Interviewer: What surface of the target does the binder cover?

Designer: The target is a guanylate cyclase from a bilaterian animal, possibly just one domain of it. The three-helix minibinder covers a largely hydrophobic stretch of its helices, bordered by charged residues and loops. All structures and binding effects here are computed, with no experimental measurements behind them.

Interviewer: The target sequence is: MCIPGKLWTAPEILRVENPPPEGTQKGDVYSFAIIVHEIAARQGSFYTLEEYRPEEIVTQLKEGKYTRPTLEIDECNDELIDLMEKCWAEDPLERPDFGQIKQIIRRLNK

The starting binder is: ESEARRMFREQLKGSVRFARMMARRRERAGLPNRAAVFRHLAEAMENGPSSREALREVLRYVAENYQ

The two are predicted to dock like this:
Amino acid sequence: MCIPGKLWTAPEILRVENPPPEGTQKGDVYSFAIIVHEIAARQGSFYTLEEYRPEEIVTQLKEGKYTRPTLEIDECNDELIDLMEKCWAEDPLERPDFGQIKQIIRRLNK
Amino acid sequence: ESEARRMFREQLKGSVRFARMMARRRERAGLPNRAAVFRHLAEAMENGPSSREALREVLRYVAENYQ
């Protein structure tokens, strides 16, 4: 089976058979963090895990393993790194919502 | 062009397709502001280079437009 988009999809959504078509805000928060990491790192988010095939990474995520992008990013300060880690937390309840993210980003952009 | 650069470009194509798929899904679900956010992310990735300025613009757009 082809795995398009699964590398950017929140683990709890990967585990459900028929995810809601509107998605969830916390799922979007996760996807946002992976995408922002790719933009900032100038590398694929899971590029440094080259011993694993993409389907193996997806399996790890479904199983609850905390497989996440590398956070050595020259272009990000510690506050942005902390935000990305919160946004891709394994438990969606621990992720900020976009209202909270908005407040954090406004402070970082001052 | 190095091998790492080629691999990054191939990964980036997948990310862009993902973001555009998400935008279409949010549009069909009646969530146009969320769709616009994902379209903006796709455009930012396509138009890169990644830079501090590009990243700040993405963050600002998301902060102002996600519903």

Each variant is compared with the best design so far. The first combines R26Y and S50D. Binder R26 reaches target E22 and forms a salt bridge with target D28, while binder S50 grazes target R42. Is binding better afterwards, or not?

Designer: It's predicted to be worse, so neither is kept. Y26 hydrogen-bonds to target D28, but the salt bridge and the E22 contacts go. D50 still only grazes target R42. Losing arginine's charge and reach may be the cost, though the mutations aren't separated.

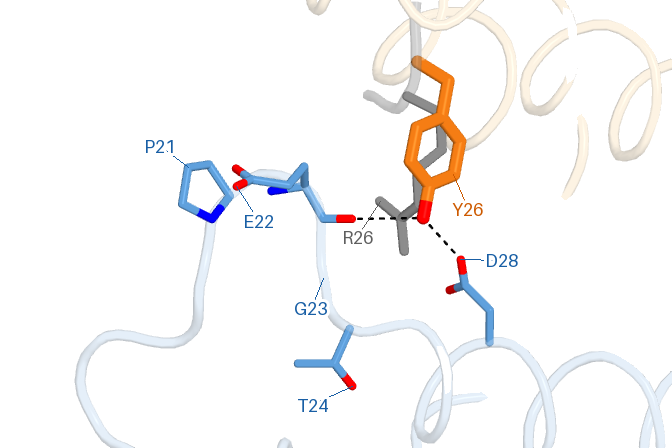
R26Y near target E22 and D28, with the old side chain gray, the new one orange and target residues blue. Each close-up shows one of several predicted models, with close polar atoms joined by dashes; the text counts only contacts that most of the models share.

Interviewer: Binder Y66, near the chain's end, touches target Q25 and F98 and hydrogen-bonds to D28. How does Y66F affect recognition?

Designer: Predicted recognition improves, making this the best design so far. The pose shifts: F66 rests against target F98, and its backbone hydrogen-bonds to target K102. Binder R34 now engages target T24, Q25 and D28. Removing the hydroxyl plausibly frees that polar patch for the arginine while preserving the aromatic contact.

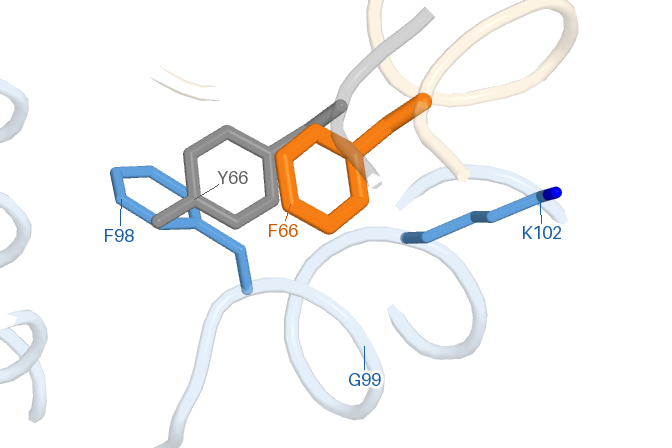
Y66F near target F98 and K102, with the old binder laid onto the new pose.

Interviewer: Binder F8, in the first helix, now lies against target G44. Should I expect F8L to boost binding?

Designer: No, expect essentially no change, and F8 stays. Leucine leans on target R42 instead, suggesting that this loop contact doesn't need a ring.

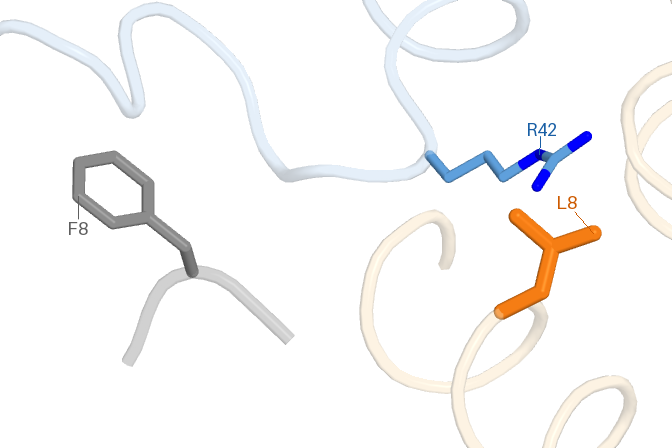
F8L near target R42, with the old binder laid onto the new pose.

Interviewer: In the second helix, binder F38 touches target D28 and S31. Does F38H tend to improve or spoil binding?

Designer: It seems to do neither in the predictions, so F38 remains. Histidine keeps touching target D28 and adds a hydrogen bond to it, perhaps just offsetting the loss of a greasier ring.

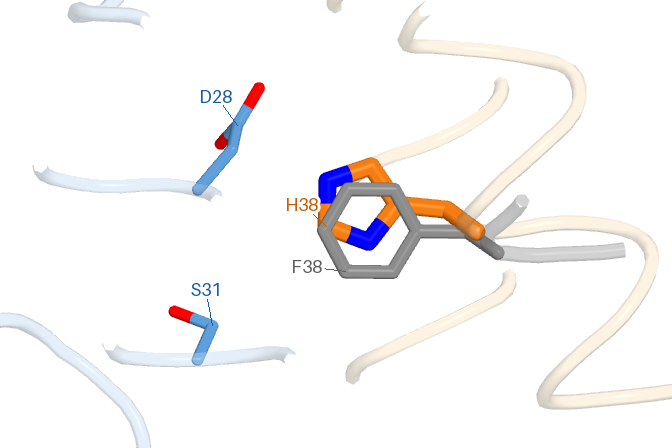
F38H near target D28 and S31.

Interviewer: Binder G14 skims target W8, and binder R26 holds the backbone of target P21 and E22 as well as D28. Is binding better after G14M with R26H?

Designer: No, it's computed to be worse, and both are dropped. M14 gains contact with target W8. H26 hydrogen-bonds to target D28 but gives up the salt bridge and the loop, and binder R34 loses target T24 and Q25. The resemblance to the R26Y variant points toward position 26, without proving it responsible.

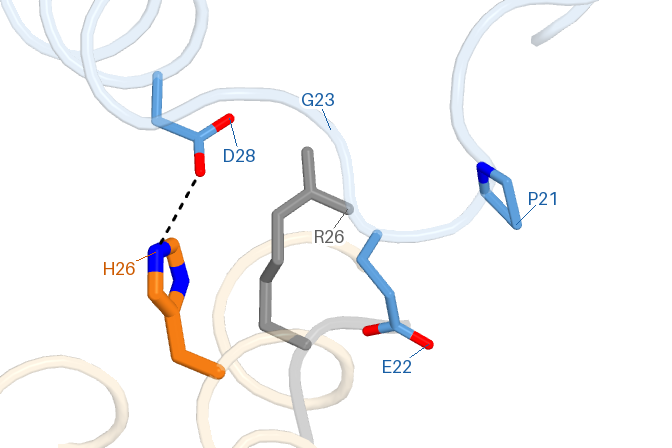
R26H near target P21, E22 and D28.

Interviewer: What do G14F and F18I together do to recognition? Binder G14 is beside target W8, and binder F18 sits against target G5, W8, S31 and I35.

Designer: Modelled recognition looks essentially the same, so neither is adopted. F14 meets target W8, while I18 touches target P4, G5 and W8 but misses S31 and I35. A gain at one position might balance a loss at the other.

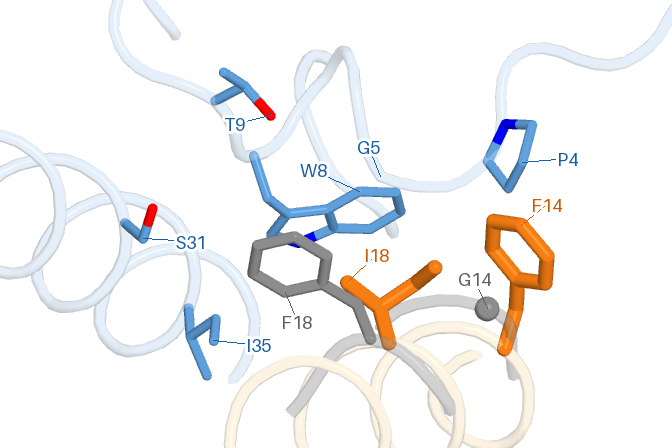
G14F and F18I near target P4, G5, W8, S31 and I35.

Interviewer: Should I expect a boost from G14S alone, given glycine's faint contact with target W8?

Designer: No, expect about the same binding, and glycine stays. Serine does touch target W8, but binder R52 also ends up near the like-charged target R42. Extra contact from position 14 brings no clear benefit in any of these variants.

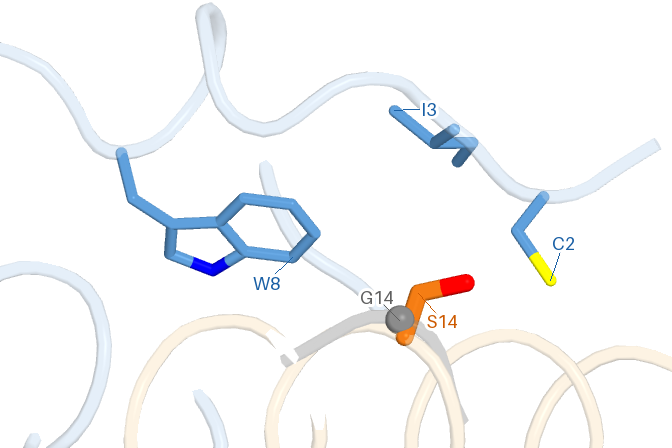
G14S near target C2, I3 and W8.

Interviewer: Binder A4 and R25, both in the first helix, have no lasting contact with the target. Does A4P with R25E improve or spoil binding?

Designer: The pair is predicted to improve it, and both join the best design so far. P4 still makes no consistent contact, and E25 merely brushes target P21. The contacts don't explain the gain, and neither mutation can be credited alone.

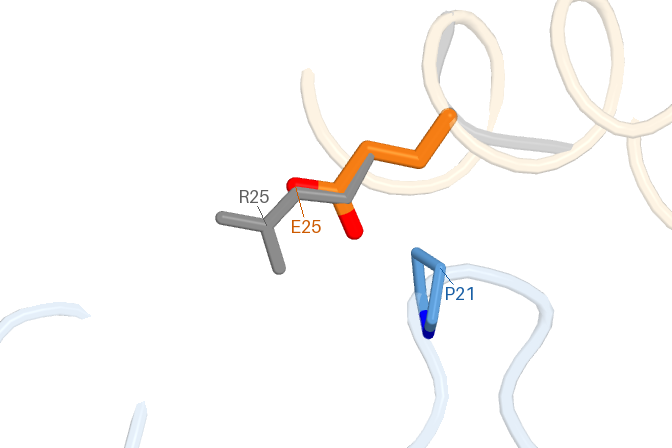
R25E near target P21.

Interviewer: Binder R34 now hydrogen-bonds to the backbone of target E22 and T24, touches Q25 and F98, and forms a salt bridge with D28. Binder F38 covers target D28, S31 and I35. Is binding better after R34Q with F38L?

Designer: It's predicted to be far worse, and both are discarded. The binder has no reliable placement, so I can't describe new contacts. Removing a charged anchor and a neighbouring ring together may leave too little to hold the second helix.

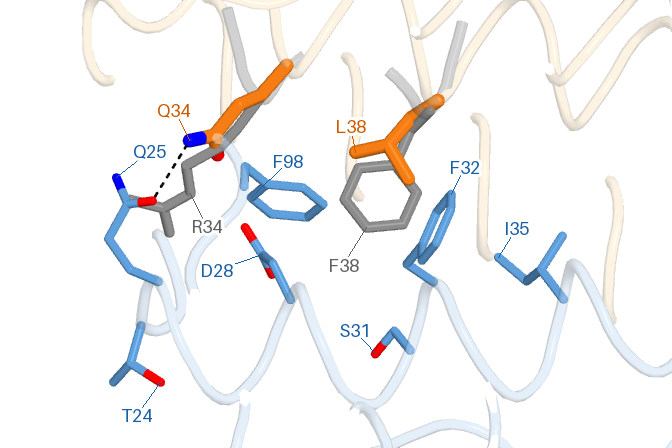
R34Q and F38L near target T24, Q25, D28, S31, I35 and F98.

Interviewer: Binder E10, in the first helix, doesn't consistently touch the target. How does E10N affect recognition?

Designer: It looks essentially unchanged in the model, so E10 is retained. Asparagine makes no lasting contact either, so this charge probably matters little to the interface.

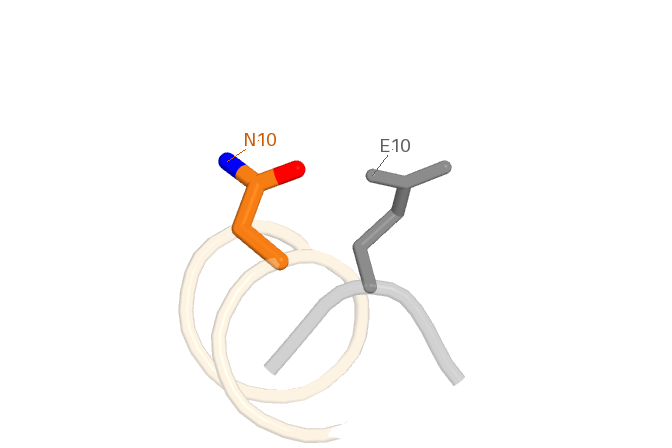
E10N, with the old binder laid onto the new pose and no target residue close enough to be drawn.

Interviewer: Binder F66 rests on target F98, with its backbone bonded to target K102. Should I expect F66Q to boost binding?

Designer: No, expect a decline, so F66 stays. Glutamine keeps the backbone bond and touches both residues, but binder V62 loses target K102. Since phenylalanine also outdoes tyrosine here, a wholly nonpolar ring seems the best partner tried for target F98.

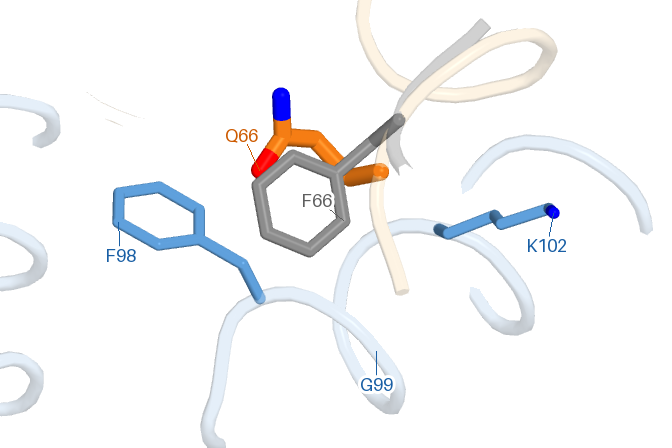
F66Q near target F98 and K102.

Interviewer: In the third helix, binder A63 lies against target I105. Does A63N tend to improve or spoil binding?

Designer: In the predictions it tends to spoil it, and alanine remains. N63 still touches target I105 and even hydrogen-bonds to R106. That bond may not repay the cost of putting an amide against a hydrophobic residue, and asparagine also favors helices less than alanine does.

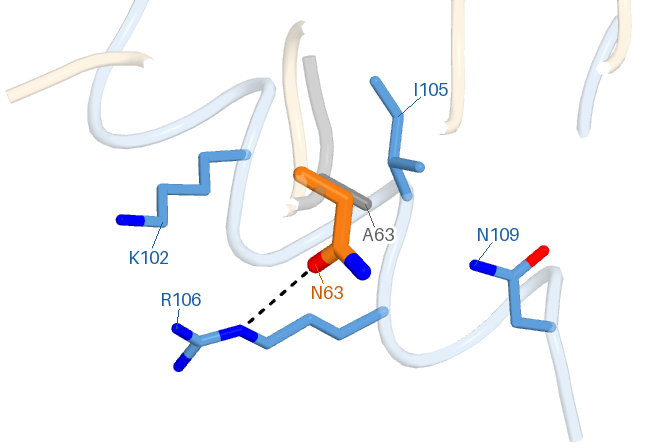
A63N near target I105 and R106.

Interviewer: Binder R34 spans the patch around target D28, and binder V62 nestles among target F32, K102 and I105. Is binding better after R34H with V62D?

Designer: No, it's modelled as worse, and neither is carried forward. H34 hydrogen-bonds to target D28 and touches Q25 and F98, but lacks the salt bridge and backbone bonds. D62 loses valine's contacts and just grazes target R106. Either a shortened anchor or a charge in a hydrophobic spot could be responsible.

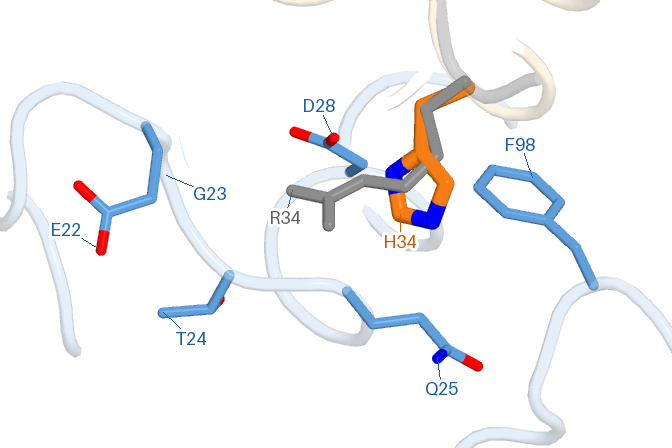
R34H near target E22, T24, Q25, D28 and F98.

Interviewer: Binder S15 hydrogen-bonds to target W8 and E38. What happens to recognition with S15D, plus V62F at that valine beside target F32 and I105?

Designer: Predicted recognition suffers, so both are left behind. D15 loses those hydrogen bonds and puts a negative charge near target E38. F62 touches target F32, F98, I101 and I105, while binder V37 loses target F32. Repulsion or crowding could each explain it.

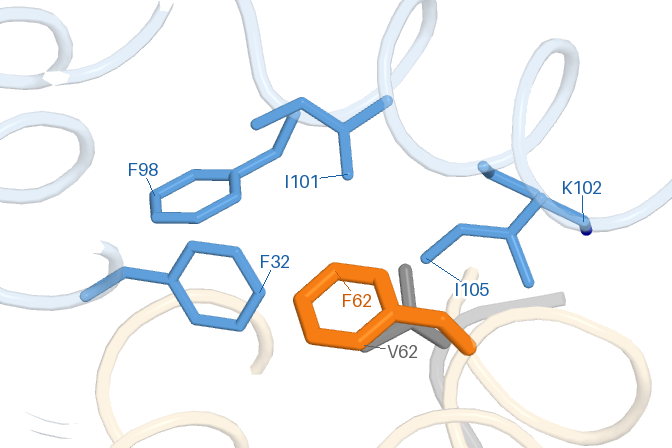
V62F near target F32, F98, I101 and I105.

Interviewer: Binder V37 touches target F32 and F98, and binder L55 touches target I39, A40 and L80. Should I expect V37A with L55A to boost binding?

Designer: No, expect a large decline, and both original residues stay. A37 has no lasting contact, and A55 scarcely reaches target I39 and L80. Binder S15 and R34 lose some hydrogen bonding too. Shrinking both side chains probably leaves gaps that loosen the wider interface.

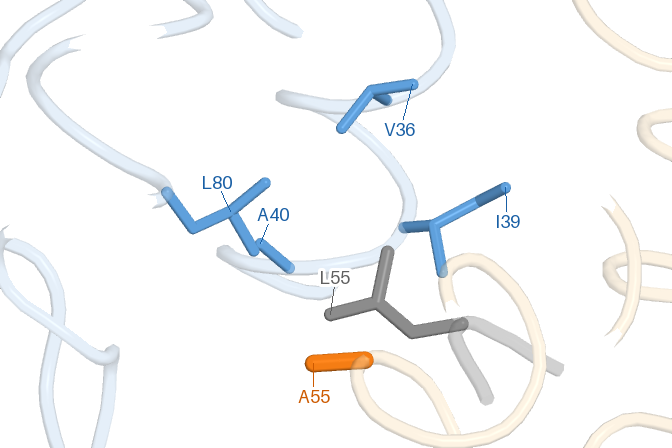
L55A near target V36, I39, A40 and L80.

Interviewer: Binder L41, in the second helix, sits against target F32 and I35. Does L41R improve or spoil binding?

Designer: It's predicted to spoil it badly, so leucine stays. The pose shifts, and R41 leaves target F32, touches W8 and I35, and forms a salt bridge with E38. Binder S15 loses its hydrogen bonds to target W8 and E38. The new bridge apparently can't make up for the hydrophobic packing and bonds it displaces.

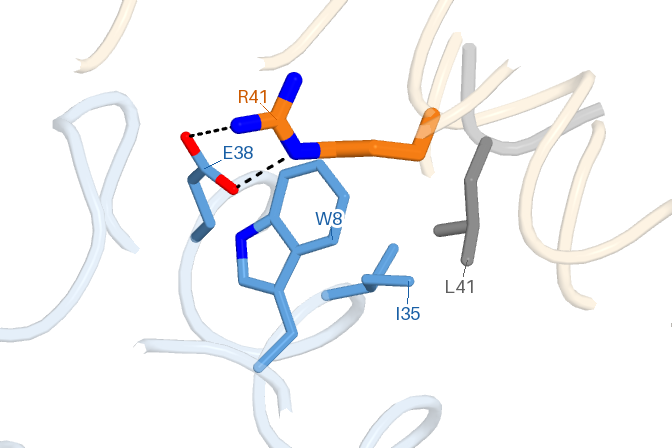
L41R near target W8, I35 and E38, with the old binder laid onto the new pose.

Interviewer: Which design is best overall?

Designer: The one carrying A4P, R25E and Y66F. It's predicted to bind far better than the start, with a confidently modelled interface.

Its sequence is: ESEPRRMFREQLKGSVRFARMMARERERAGLPNRAAVFRHLAEAMENGPSSREALREVLRYVAENFQ

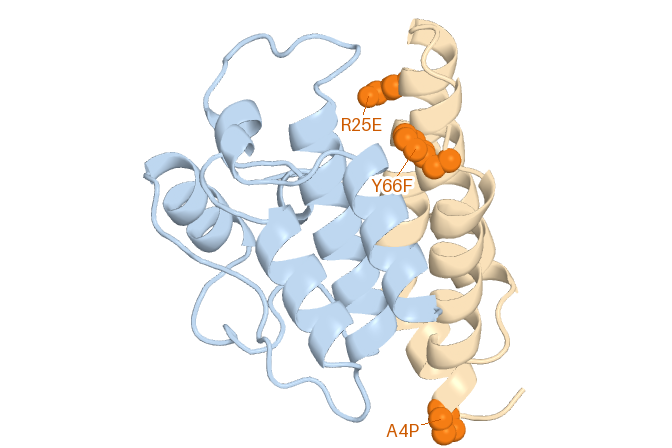
The whole final complex, with the target pale blue, the binder pale orange and side chains that differ from the start as orange spheres.

Interviewer: So what does this target want from a binder?

Designer: The predictions favor nonpolar side chains over target F32, I35, I39, L80, F98 and I105. The binder supplies V37, L41, M45, L55, L59 and V62, with a small A63 and an aromatic F66. At the polar edge, they favor arginines at binder 26 and 34, long enough to reach both target D28 and the nearby loop backbone. Binder S15 provides an uncharged hydrogen-bonding partner for target W8 and E38. Much of this rests on paired mutations or on contacts alone, so individual contributions are uncertain.

Binder positions 8, 10 and 14 tolerate some changes, and 38 accepts histidine. The predictions argue against shrinking the central hydrophobic residues, putting charges among them, or trading their packing for a new hydrogen bond or salt bridge.